An antibody Fv against the copper chaperone CopZ

The starting design is an antibody Fv whose loops sit across the helices and adjoining loops of CopZ, a copper chaperone from Clostridia. All structures and effects on binding described here are computed estimates that no experiment has tested.

Target sequence: MANCCGGNNLENITLKVEGMACEHCKKAIEKELNNLDGVDKAEVELSKGQVDVSFNPDRVTKEDLVNAITEAGYQVR

Starting design: VH: QVQLQESGPGLVKPSETLSVTCTVSGGPVIEYRTTLGWIRQPPGKGLEWIGSINHYGITFYNPSLKSRVTISVDTSKNQFSLKLSSVTAADTAVYYCARHRRGRRGKGSPSPNKLKEHWGQGTLVTVSS VL: DIQMTQSPSTLSASVGDSVTITCRASQSILSFLAWYQQKPGKAPKLLIYKASTLQSGVPSRFSGSGSGTEFTLTISSLQPDDFATYYCQQKLDIPRTFGQGTKLEIK

Structure prediction before any mutation:
């Protein structure tokens, strides 16, 4: 088994975001996150007020994800 | 080089609407990854965050002021504005505008992820009869 | 609202000293803290963001550290230009609250 052939190992995180009320907010947050180097996929679930992010932790951190959201003006729980 | 300058009324009567405009030069008022903000400082006191508007047009307000505050952008004049309704003496302050722009840490960008931030010089608005 | 408490409120020091100003948050703000310098009659100037990242054009004698609820601004080898009021601001939560300020005075 080539467990050291290590390309990208992806992690998943769910972030609670206040103030996401509409499709416009969903598109904004998804765009901000998907533009980060190391993010594979970001999908907002408006009904739950959350975003699910798949990312490479060697290239982007949780705090980087939170920073992208807060610098856009939103609040992360 | 981006520069910001506030223009305000100087004096506003109680119960009226305070209006301050921030004019941006040296760049567009709003562009990708821009956030525009308003901050105030009562004379001799600390800083209070009023609110912001991002480049998507989404506004965020201090809950203590939320029912009285409107922030808007006029791209044709390269300006953004603050309106605060139903003012009292407690709203006397120096009003600052600020513009910050997030650096990129994204696909296809070699640039460092650096924040750019500019403030106006502030304008005093006094609420008095 | 997240409360930001600075200490000390006033700090006296001489040119050449090293000083530390503390900012404490009422709940964790991760590393989403900025430090500002303000001189009388002037707008605040950003010194440090994300707790420890030095803003472009700010001298390296300024440094920041901390995460969670406790943060420090350290100014080594004070210069005459450094005597001012310093504010921290948390940028995690709305409203983006400031500390009450620390006035750094010449001894």
């Amino acid at each position: 088994m080539a467990n050291c052939c290590g390309g990208n190992n992806l992690e998943n995180i769910t972030l609670k975001v206040e103030g996401m009320a509409c499709e416009h907010c969903k598109k904004a947050i998804e765009k901000e996150l998907n533009n980060l180097d190391g993010v594979d996929k970001a999908e907002v679930e408006l009904s739950k007020g959350q975003v699910d992010v798949s990312f490479n932790p060697d290239r982007v951190t949780k705090e980087d994800l939170v920073n992208a959201i807060t610098e856009a003006g939103y609040q992360v729980r | 080089q981006v520069q910001l300058q506030e223009s305000g009324p100087g004096l506003v009567k109680p119960s009226e609407t305070l209006s301050v405009t921030c004019t941006v030069s040296g760049g567009p008022v709003i562009e990708y990854r821009t956030t525009l903000g308003w901050i105030r400082q009562p004379p001799g006191k600390g800083l209070e965050w009023i609110g912001s508007i991002n480049h998507y047009g989404i506004t965020f307000y201090n809950p203590s002021l939320k029912s009285r505050v409107t922030i808007s952008v006029d791209t044709s004049k390269n300006q953004f504005s603050l309106k605060l309704s139903s003012v009292t003496a407690a709203d006397t302050a120096v009003y600052y505008c600020a513009r910050h722009r997030r650096g990129r840490r994204g696909k296809g960008s070699p640039s460092p992820n650096k924040l750019k931030e500019h403030w106006g010089q502030g304008t005093l608005v006094t609420v008095s009869s | 609202d997240i409360q930001m408490t600075q200490s000390p409120s006033t700090l006296s020091a001489s040119v050449g000293d090293s000083v530390t100003i503390t900012c404490r948050a009422s709940q964790s703000i991760l590393s989403f803290l900025a430090w500002y310098q303000q001189k009388p009659g002037k707008a605040p100037k950003l010194l440090i963001y994300k707790a420890s990242t030095l803003q472009s054009g700010v001298p390296s004698r300024f440094s920041g550290s901390g995460s969670g609820t406790e943060f420090t601004l350290t100014i080594s080898s004070l210069q005459p230009d450094d005597f001012a009021t310093y504010y921290c601001q948390q940028k995690l939560d709305i409203p983006r609250t400031f500390g009450q300020g620390t006035k750094l005075e010449i001894k």

Numbering is sequential along each chain, without an antibody scheme, and residues with no heavy-chain or light-chain label belong to CopZ. Heavy-chain Tyr56 lies against His24, Ala28 and Glu32, while heavy-chain Arg102 and Arg105 form salt bridges to Glu32 and Asp64, respectively. Light-chain Phe32 covers Glu63, Val66 and Asn67, and light-chain Arg96 hydrogen-bonds to the backbone of Thr70, Gly73 and Tyr74.

The first step combines heavy-chain p.Tyr32Phe with light-chain p.Leu30Thr + p.Arg96Gly, and its predicted consequence for complex formation is a large loss. The variant has no reliable pose. It lacks the hydroxyl that bonded to Asn35 and the arginine that held three backbone positions, plausibly greater losses than a leucine that only grazed Glu63. The start remains the working design.

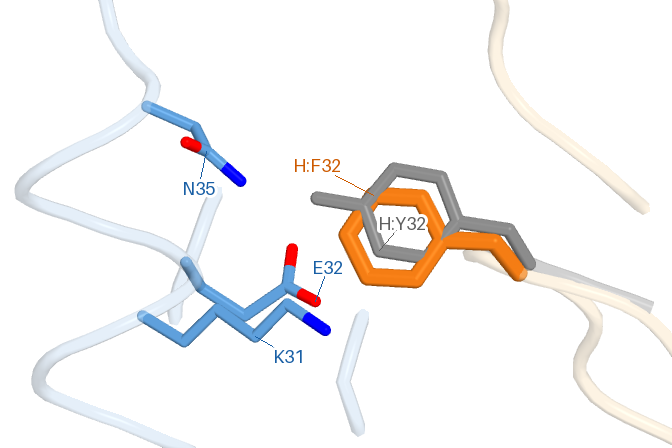
Heavy-chain p.Tyr32Phe overlaid on the earlier pose, with the old side chain gray, the new one orange and target Lys31, Glu32 and Asn35 blue. Each close-up shows one of several predicted models, with close polar atoms joined by dashes; the description keeps to bonds found in a majority of the models.

Assuming the binder acquires heavy-chain p.Thr35Tyr + p.Phe60Val and light-chain p.Ile94Leu, the complex is expected to be far less stable. Again the placement is uncertain. The threonine bonded to the Glu71 backbone, the phenylalanine covered Gly73 and Tyr74, and the isoleucine met Gln75. Crowding at the first site and a gap at the second may contribute, and the mutations are dropped.

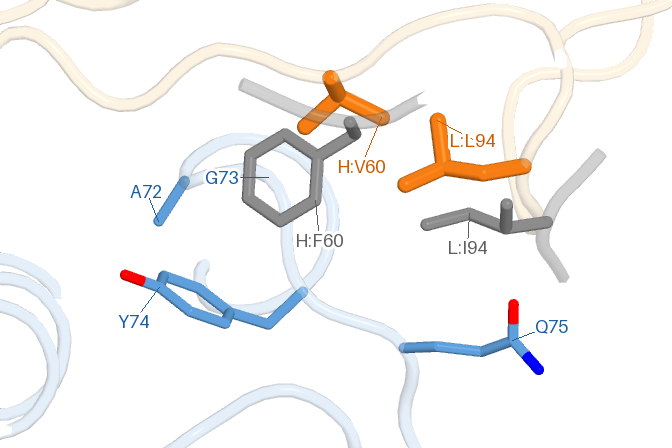
Heavy-chain p.Phe60Val and light-chain p.Ile94Leu with target Ala72, Gly73, Tyr74 and Gln75.

Heavy-chain p.Arg105Trp is, by prediction, probably a neutral change. In this CDR-H3 position, the Asp64 salt bridge and a bond to the Arg59 backbone give way to packing against Leu36 and Asp64, while heavy-chain His100 gains a bond to Glu71. The exchange appears even and is not kept.

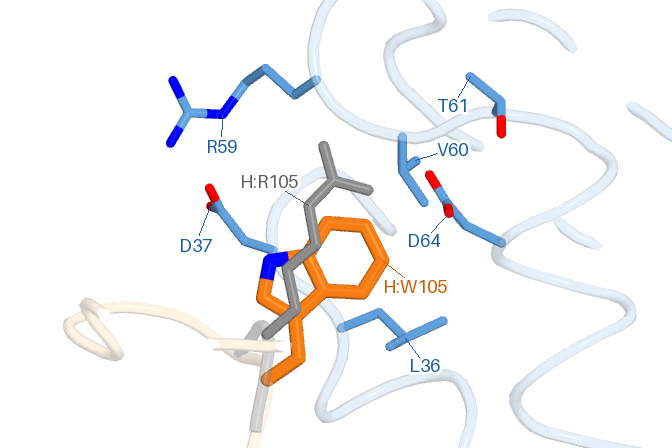
Heavy-chain p.Arg105Trp with target Leu36, Arg59 and Asp64.

In the model, heavy-chain p.Tyr56Trp + p.Ile58Asp with light-chain p.Leu30Tyr leaves binding about as tight. Tryptophan retains His24 and Ala28 but loses Glu32, and aspartate leaves His24 and Cys25 to bond with Tyr74. The new tyrosine rests on Glu63 and Val66. Gains and losses may cancel, and the working design stands.

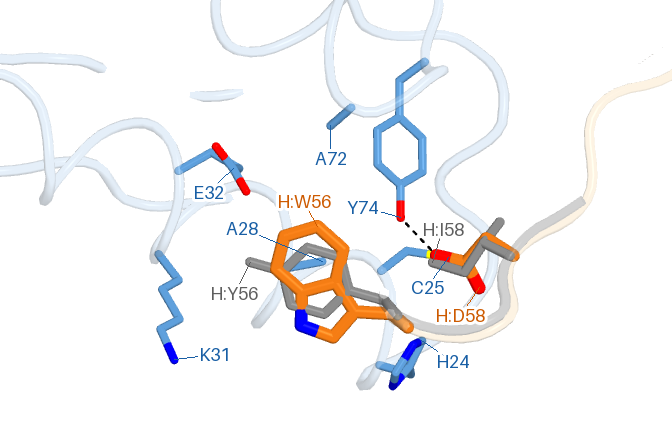
Heavy-chain p.Tyr56Trp + p.Ile58Asp with target His24, Cys25, Ala28, Glu32 and Tyr74.

Judged against the working design, the heavy-chain p.Arg105Ser variant's predicted hold is neither firmer nor looser. Serine makes no lasting contact, but heavy-chain His100 reaches Glu71 and heavy-chain Lys107 reaches Asp37. The arginine stays, although its salt bridge seems dispensable.

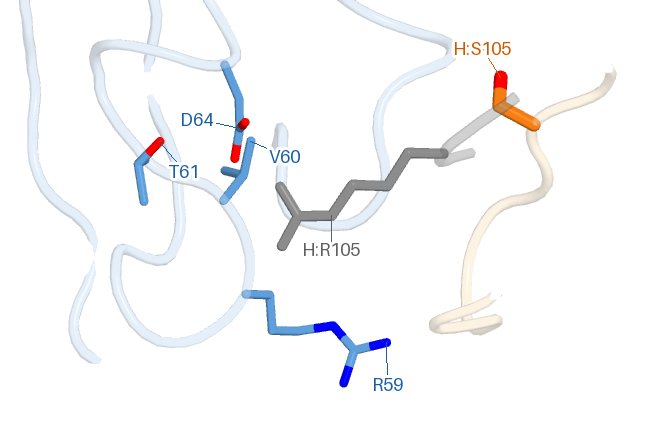
Heavy-chain p.Arg105Ser with target Arg59, Val60, Thr61 and Asp64.

For heavy-chain p.Arg105Phe + p.Gly106Ser with light-chain p.Lys50Phe, the computed consequence for binding is a loss. Heavy-chain Phe105 packs much as tryptophan did, and the serine only brushes Arg59. Light-chain position 50 shifts from Asn67 to Glu63, which light-chain Phe32 no longer covers. An aromatic ring may suit this acidic patch less well than lysine, though this is not tested alone. The set is discarded.

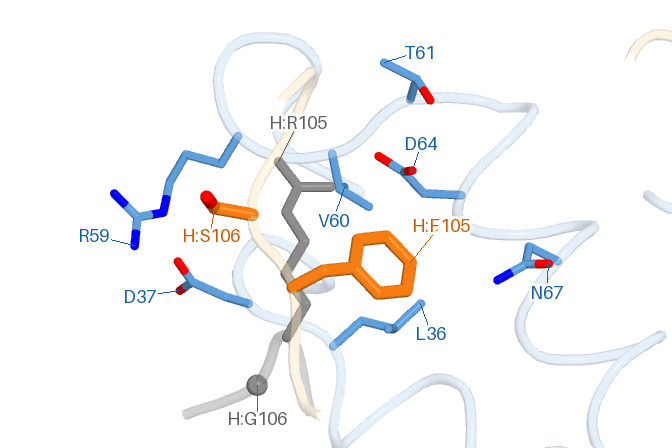
Heavy-chain p.Arg105Phe + p.Gly106Ser with target Leu36, Asp37, Arg59 and Asp64.

With heavy-chain p.Tyr56Gly + p.Arg105Lys and light-chain p.Arg96Gly, the complex is predicted to be far less stable. No dependable pose emerges. Lysine preserves the charge at a tolerant position, so suspicion falls on the two glycines, which remove a ring lying along a target helix and a side chain bonding to the target backbone. Nothing is carried forward.

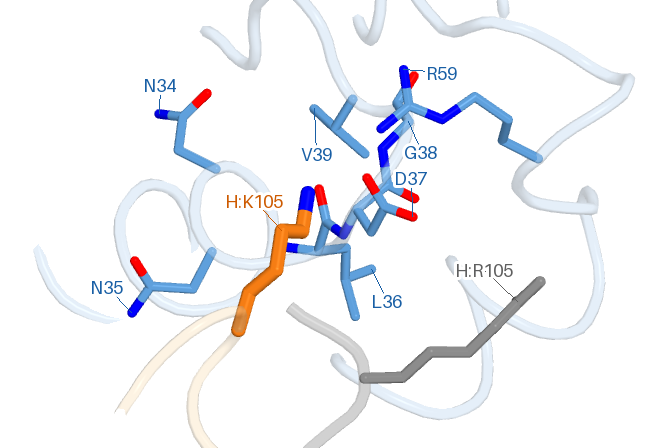
Heavy-chain p.Arg105Lys overlaid on the earlier pose, with target Asn34 through Val39 and Arg59.

Heavy-chain p.Thr35Arg with light-chain p.Leu92Trp + p.Arg96Gln rates as a far worse binder in the prediction. Its contacts cannot be read with confidence. Two bulkier side chains must fit near Thr70 and Glu71, while glutamine lacks the reach and charge of the arginine it replaces. Either problem could disrupt docking, and the variant is set aside.

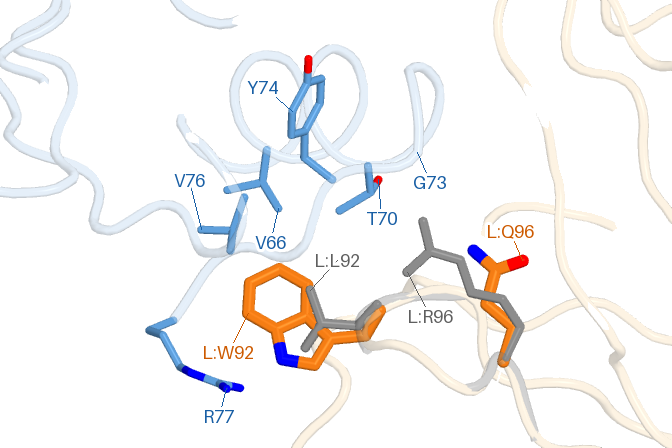
Light-chain p.Leu92Trp + p.Arg96Gln overlaid on the earlier pose, with target Val66, Thr70, Gly73 and Tyr74.

Light-chain p.Asp93Ala is expected to leave the Fv binding about as tightly. Alanine still lies against Gln75, but gives up the hydrogen bond to it and the salt bridge to Arg77. These polar links apparently add little, perhaps because water competes for them. The mutation is not adopted.

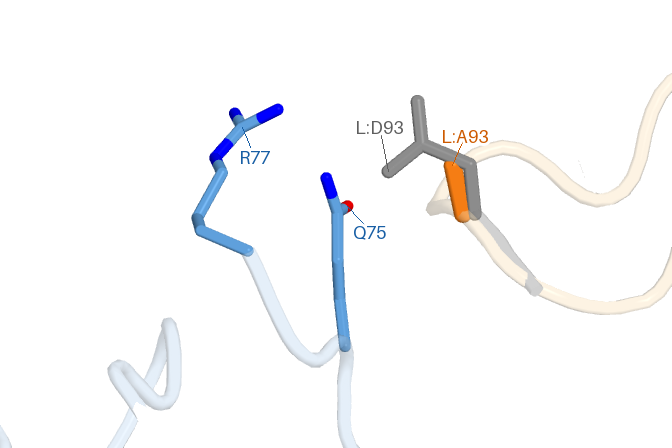
Light-chain p.Asp93Ala with target Gln75 and Arg77.

Compared with the working design, the light-chain p.Ser31Asn variant has a looser predicted hold. This CDR-L1 serine hydrogen-bonds to Glu63, whereas asparagine merely rests against it. The short hydroxyl seems to offer a geometry that the longer amide cannot match, and serine is retained.

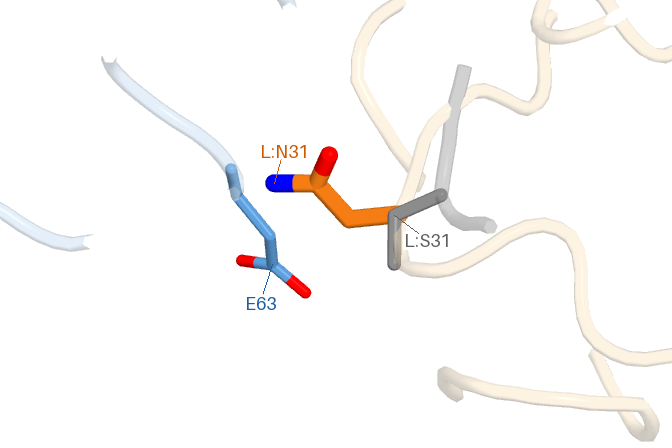
Light-chain p.Ser31Asn with target Glu63.

The next step joins heavy-chain p.Arg104Asn + p.Gly106Leu to light-chain p.Asp93Leu, and the predicted consequence for complex formation is a gain. Asparagine meets Leu36, where arginine had no steady partner, and heavy-chain Leu106 lies against Asn35, which glycine only skimmed. Heavy-chain Arg105 and Lys107 add packing along Asn35 to Asp37. Light-chain Leu93 keeps contact with Gln75 without aspartate's polar bonds. A closer fit of CDR-H3 is a plausible cause, but no mutation is isolated. All three enter the working design.

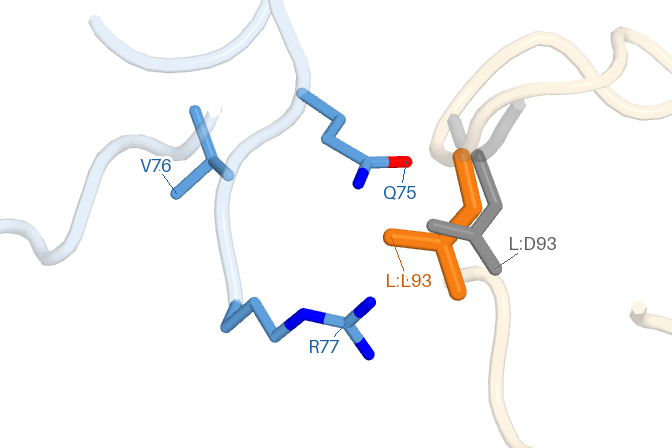
Light-chain p.Asp93Leu with target Gln75, Val76 and Arg77.

If this design acquires heavy-chain p.Lys107Arg and light-chain p.Phe32Gln + p.Ile94Leu, the modelled complex becomes less stable. Arginine adds a bond to the Leu36 backbone but loses lysine's packing against Asn35 and Leu36. Glutamine trades Glu63 contact for a bond to Thr70, and leucine preserves the Gln75 contacts. Elsewhere, heavy-chain Arg33 loses a salt bridge to Glu32 as light-chain Lys50 gains one to Asp64. The new polar bonds may not repay the lost packing, and the set is dropped.

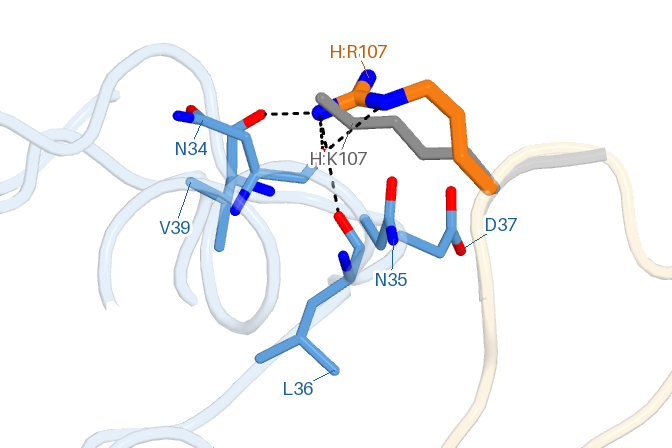
Heavy-chain p.Lys107Arg with target Asn34, Asn35, Leu36 and Val39.

Heavy-chain p.Ile30Leu + p.Gly57Glu + p.His100Arg yields what is predicted to be a better binder. The first two positions make no steady contact before or after. At the third, a histidine that scarcely reached Glu71 becomes a longer, positively charged arginine that forms a salt bridge with it. Heavy-chain Tyr32 also gains a bond to Glu32. The bridge is an appealing but unproven explanation, and the three mutations are carried forward together.

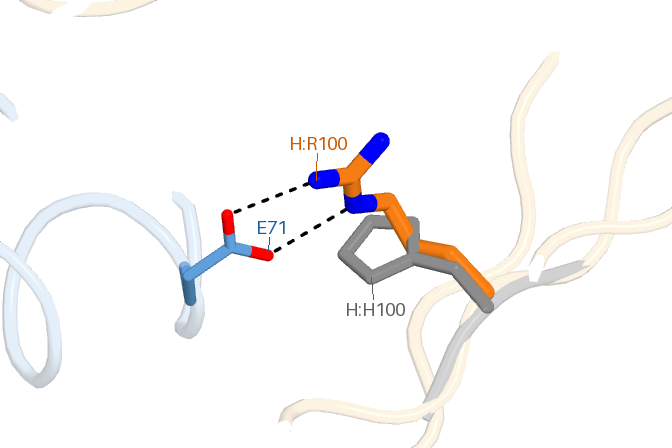
Heavy-chain p.His100Arg with target Glu71.

Heavy-chain p.Tyr32Phe + p.Asn104Arg with light-chain p.Lys91Tyr is predicted to leave the Fv binding less tightly. Phenylalanine still touches Lys31 but has no hydroxyl to bond with Glu32 and Asn35. Arginine keeps the Leu36 contact, and the new tyrosine only grazes Asn67, Thr70 and Glu71. The missing bonds are the most visible difference, though not necessarily the cause. The working design is unchanged.

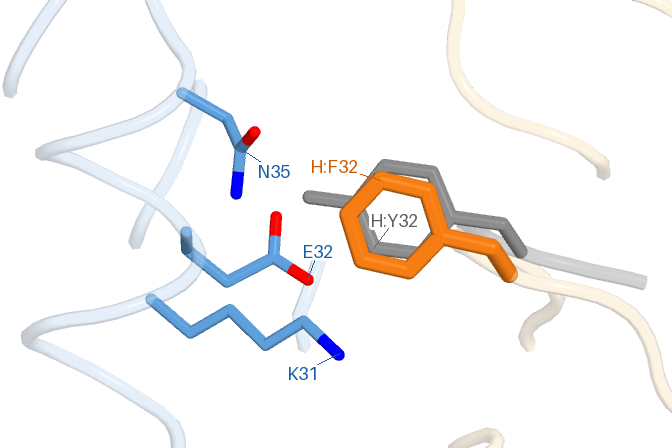
Heavy-chain p.Tyr32Phe with target Lys31, Glu32 and Asn35.

Set against the working design, heavy-chain p.Tyr32Ser + p.Arg33Leu + p.Leu106Tyr gives about the same computed hold. Serine loses the old tyrosine's contacts and leucine loses the Glu32 salt bridge, while heavy-chain Tyr106 spreads over both Asn35 and Leu36. Either the added packing compensates, or those CDR-H1 bonds matter less than the previous step suggests. The mutations are not kept.

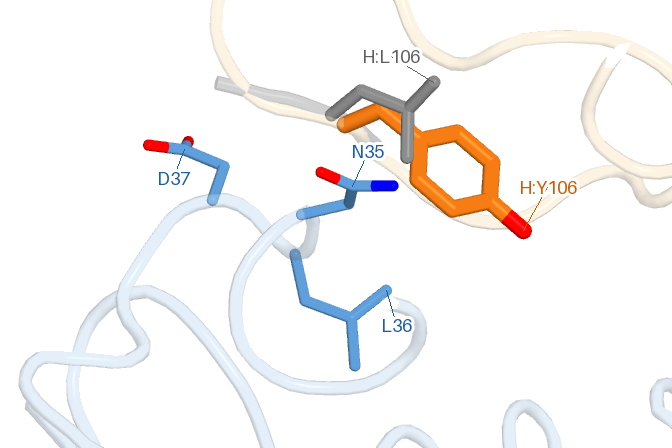
Heavy-chain p.Leu106Tyr with target Asn35, Leu36 and Asp37.

For heavy-chain p.Arg102His, the predicted consequence for complex formation is a gain. Histidine stays against Glu71 but gives up the Glu32 salt bridge, the bond to the Glu71 backbone and contact with Ala72. Heavy-chain Asn104 gains a bond to Asn67. These contacts do not readily explain the result, though a smaller, largely neutral ring may ease crowding or repulsion near heavy-chain Arg100. The mutation is kept.

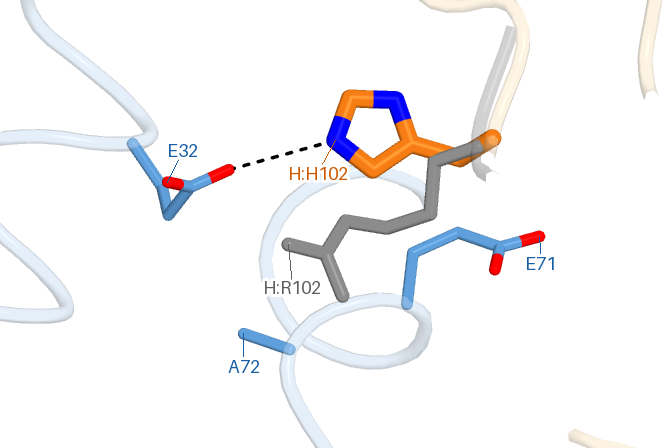
Heavy-chain p.Arg102His with target Glu32, Glu71 and Ala72.

The best design therefore carries heavy-chain p.Ile30Leu + p.Gly57Glu + p.His100Arg + p.Arg102His + p.Arg104Asn + p.Gly106Leu and light-chain p.Asp93Leu. It is predicted to bind far better than the start, with a confidently modelled interface.

Final design: VH: QVQLQESGPGLVKPSETLSVTCTVSGGPVLEYRTTLGWIRQPPGKGLEWIGSINHYEITFYNPSLKSRVTISVDTSKNQFSLKLSSVTAADTAVYYCARRRHGNRLKGSPSPNKLKEHWGQGTLVTVSS VL: DIQMTQSPSTLSASVGDSVTITCRASQSILSFLAWYQQKPGKAPKLLIYKASTLQSGVPSRFSGSGSGTEFTLTISSLQPDDFATYYCQQKLLIPRTFGQGTKLEIK

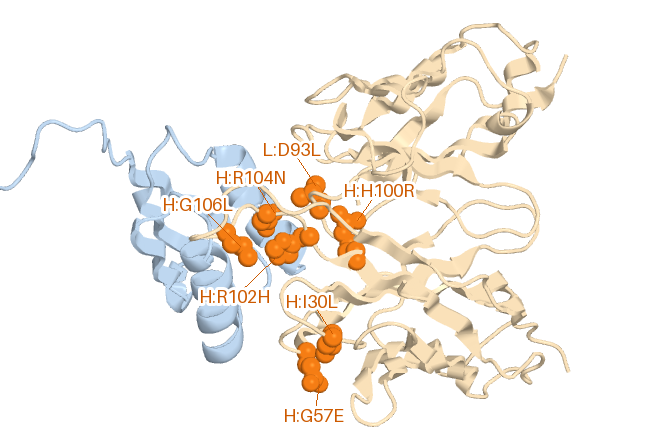
The whole final complex, with the target pale blue, the binder pale orange and side chains that differ from the start as orange spheres.

Against CopZ, the predictions favor a CDR-H3 that fits closely at Glu71 and along Asn34 to Val39. In the heavy chain, that means arginine at 100 to pair with the glutamate, histidine at 102 beside it, asparagine at 104, a bulky leucine or tyrosine at 106, and lysine at 107. Only the histidine is supported by a mutation made alone. Salt bridges are not valuable in themselves, since those from heavy-chain 105 and light-chain 93 can be removed from the starting design at little predicted cost.

The predictions also favor keeping light-chain Arg96 on the target backbone at Thr70, Gly73 and Tyr74, small hydroxyl side chains at heavy-chain 35 and light-chain 31, and aromatic rings at heavy-chain 56 and 60 and light-chain 32. Apart from light-chain Ser31, this evidence comes from combined mutations. The changes they advise against are shortening that arginine, enlarging the small hydroxyl residues and stripping away the rings.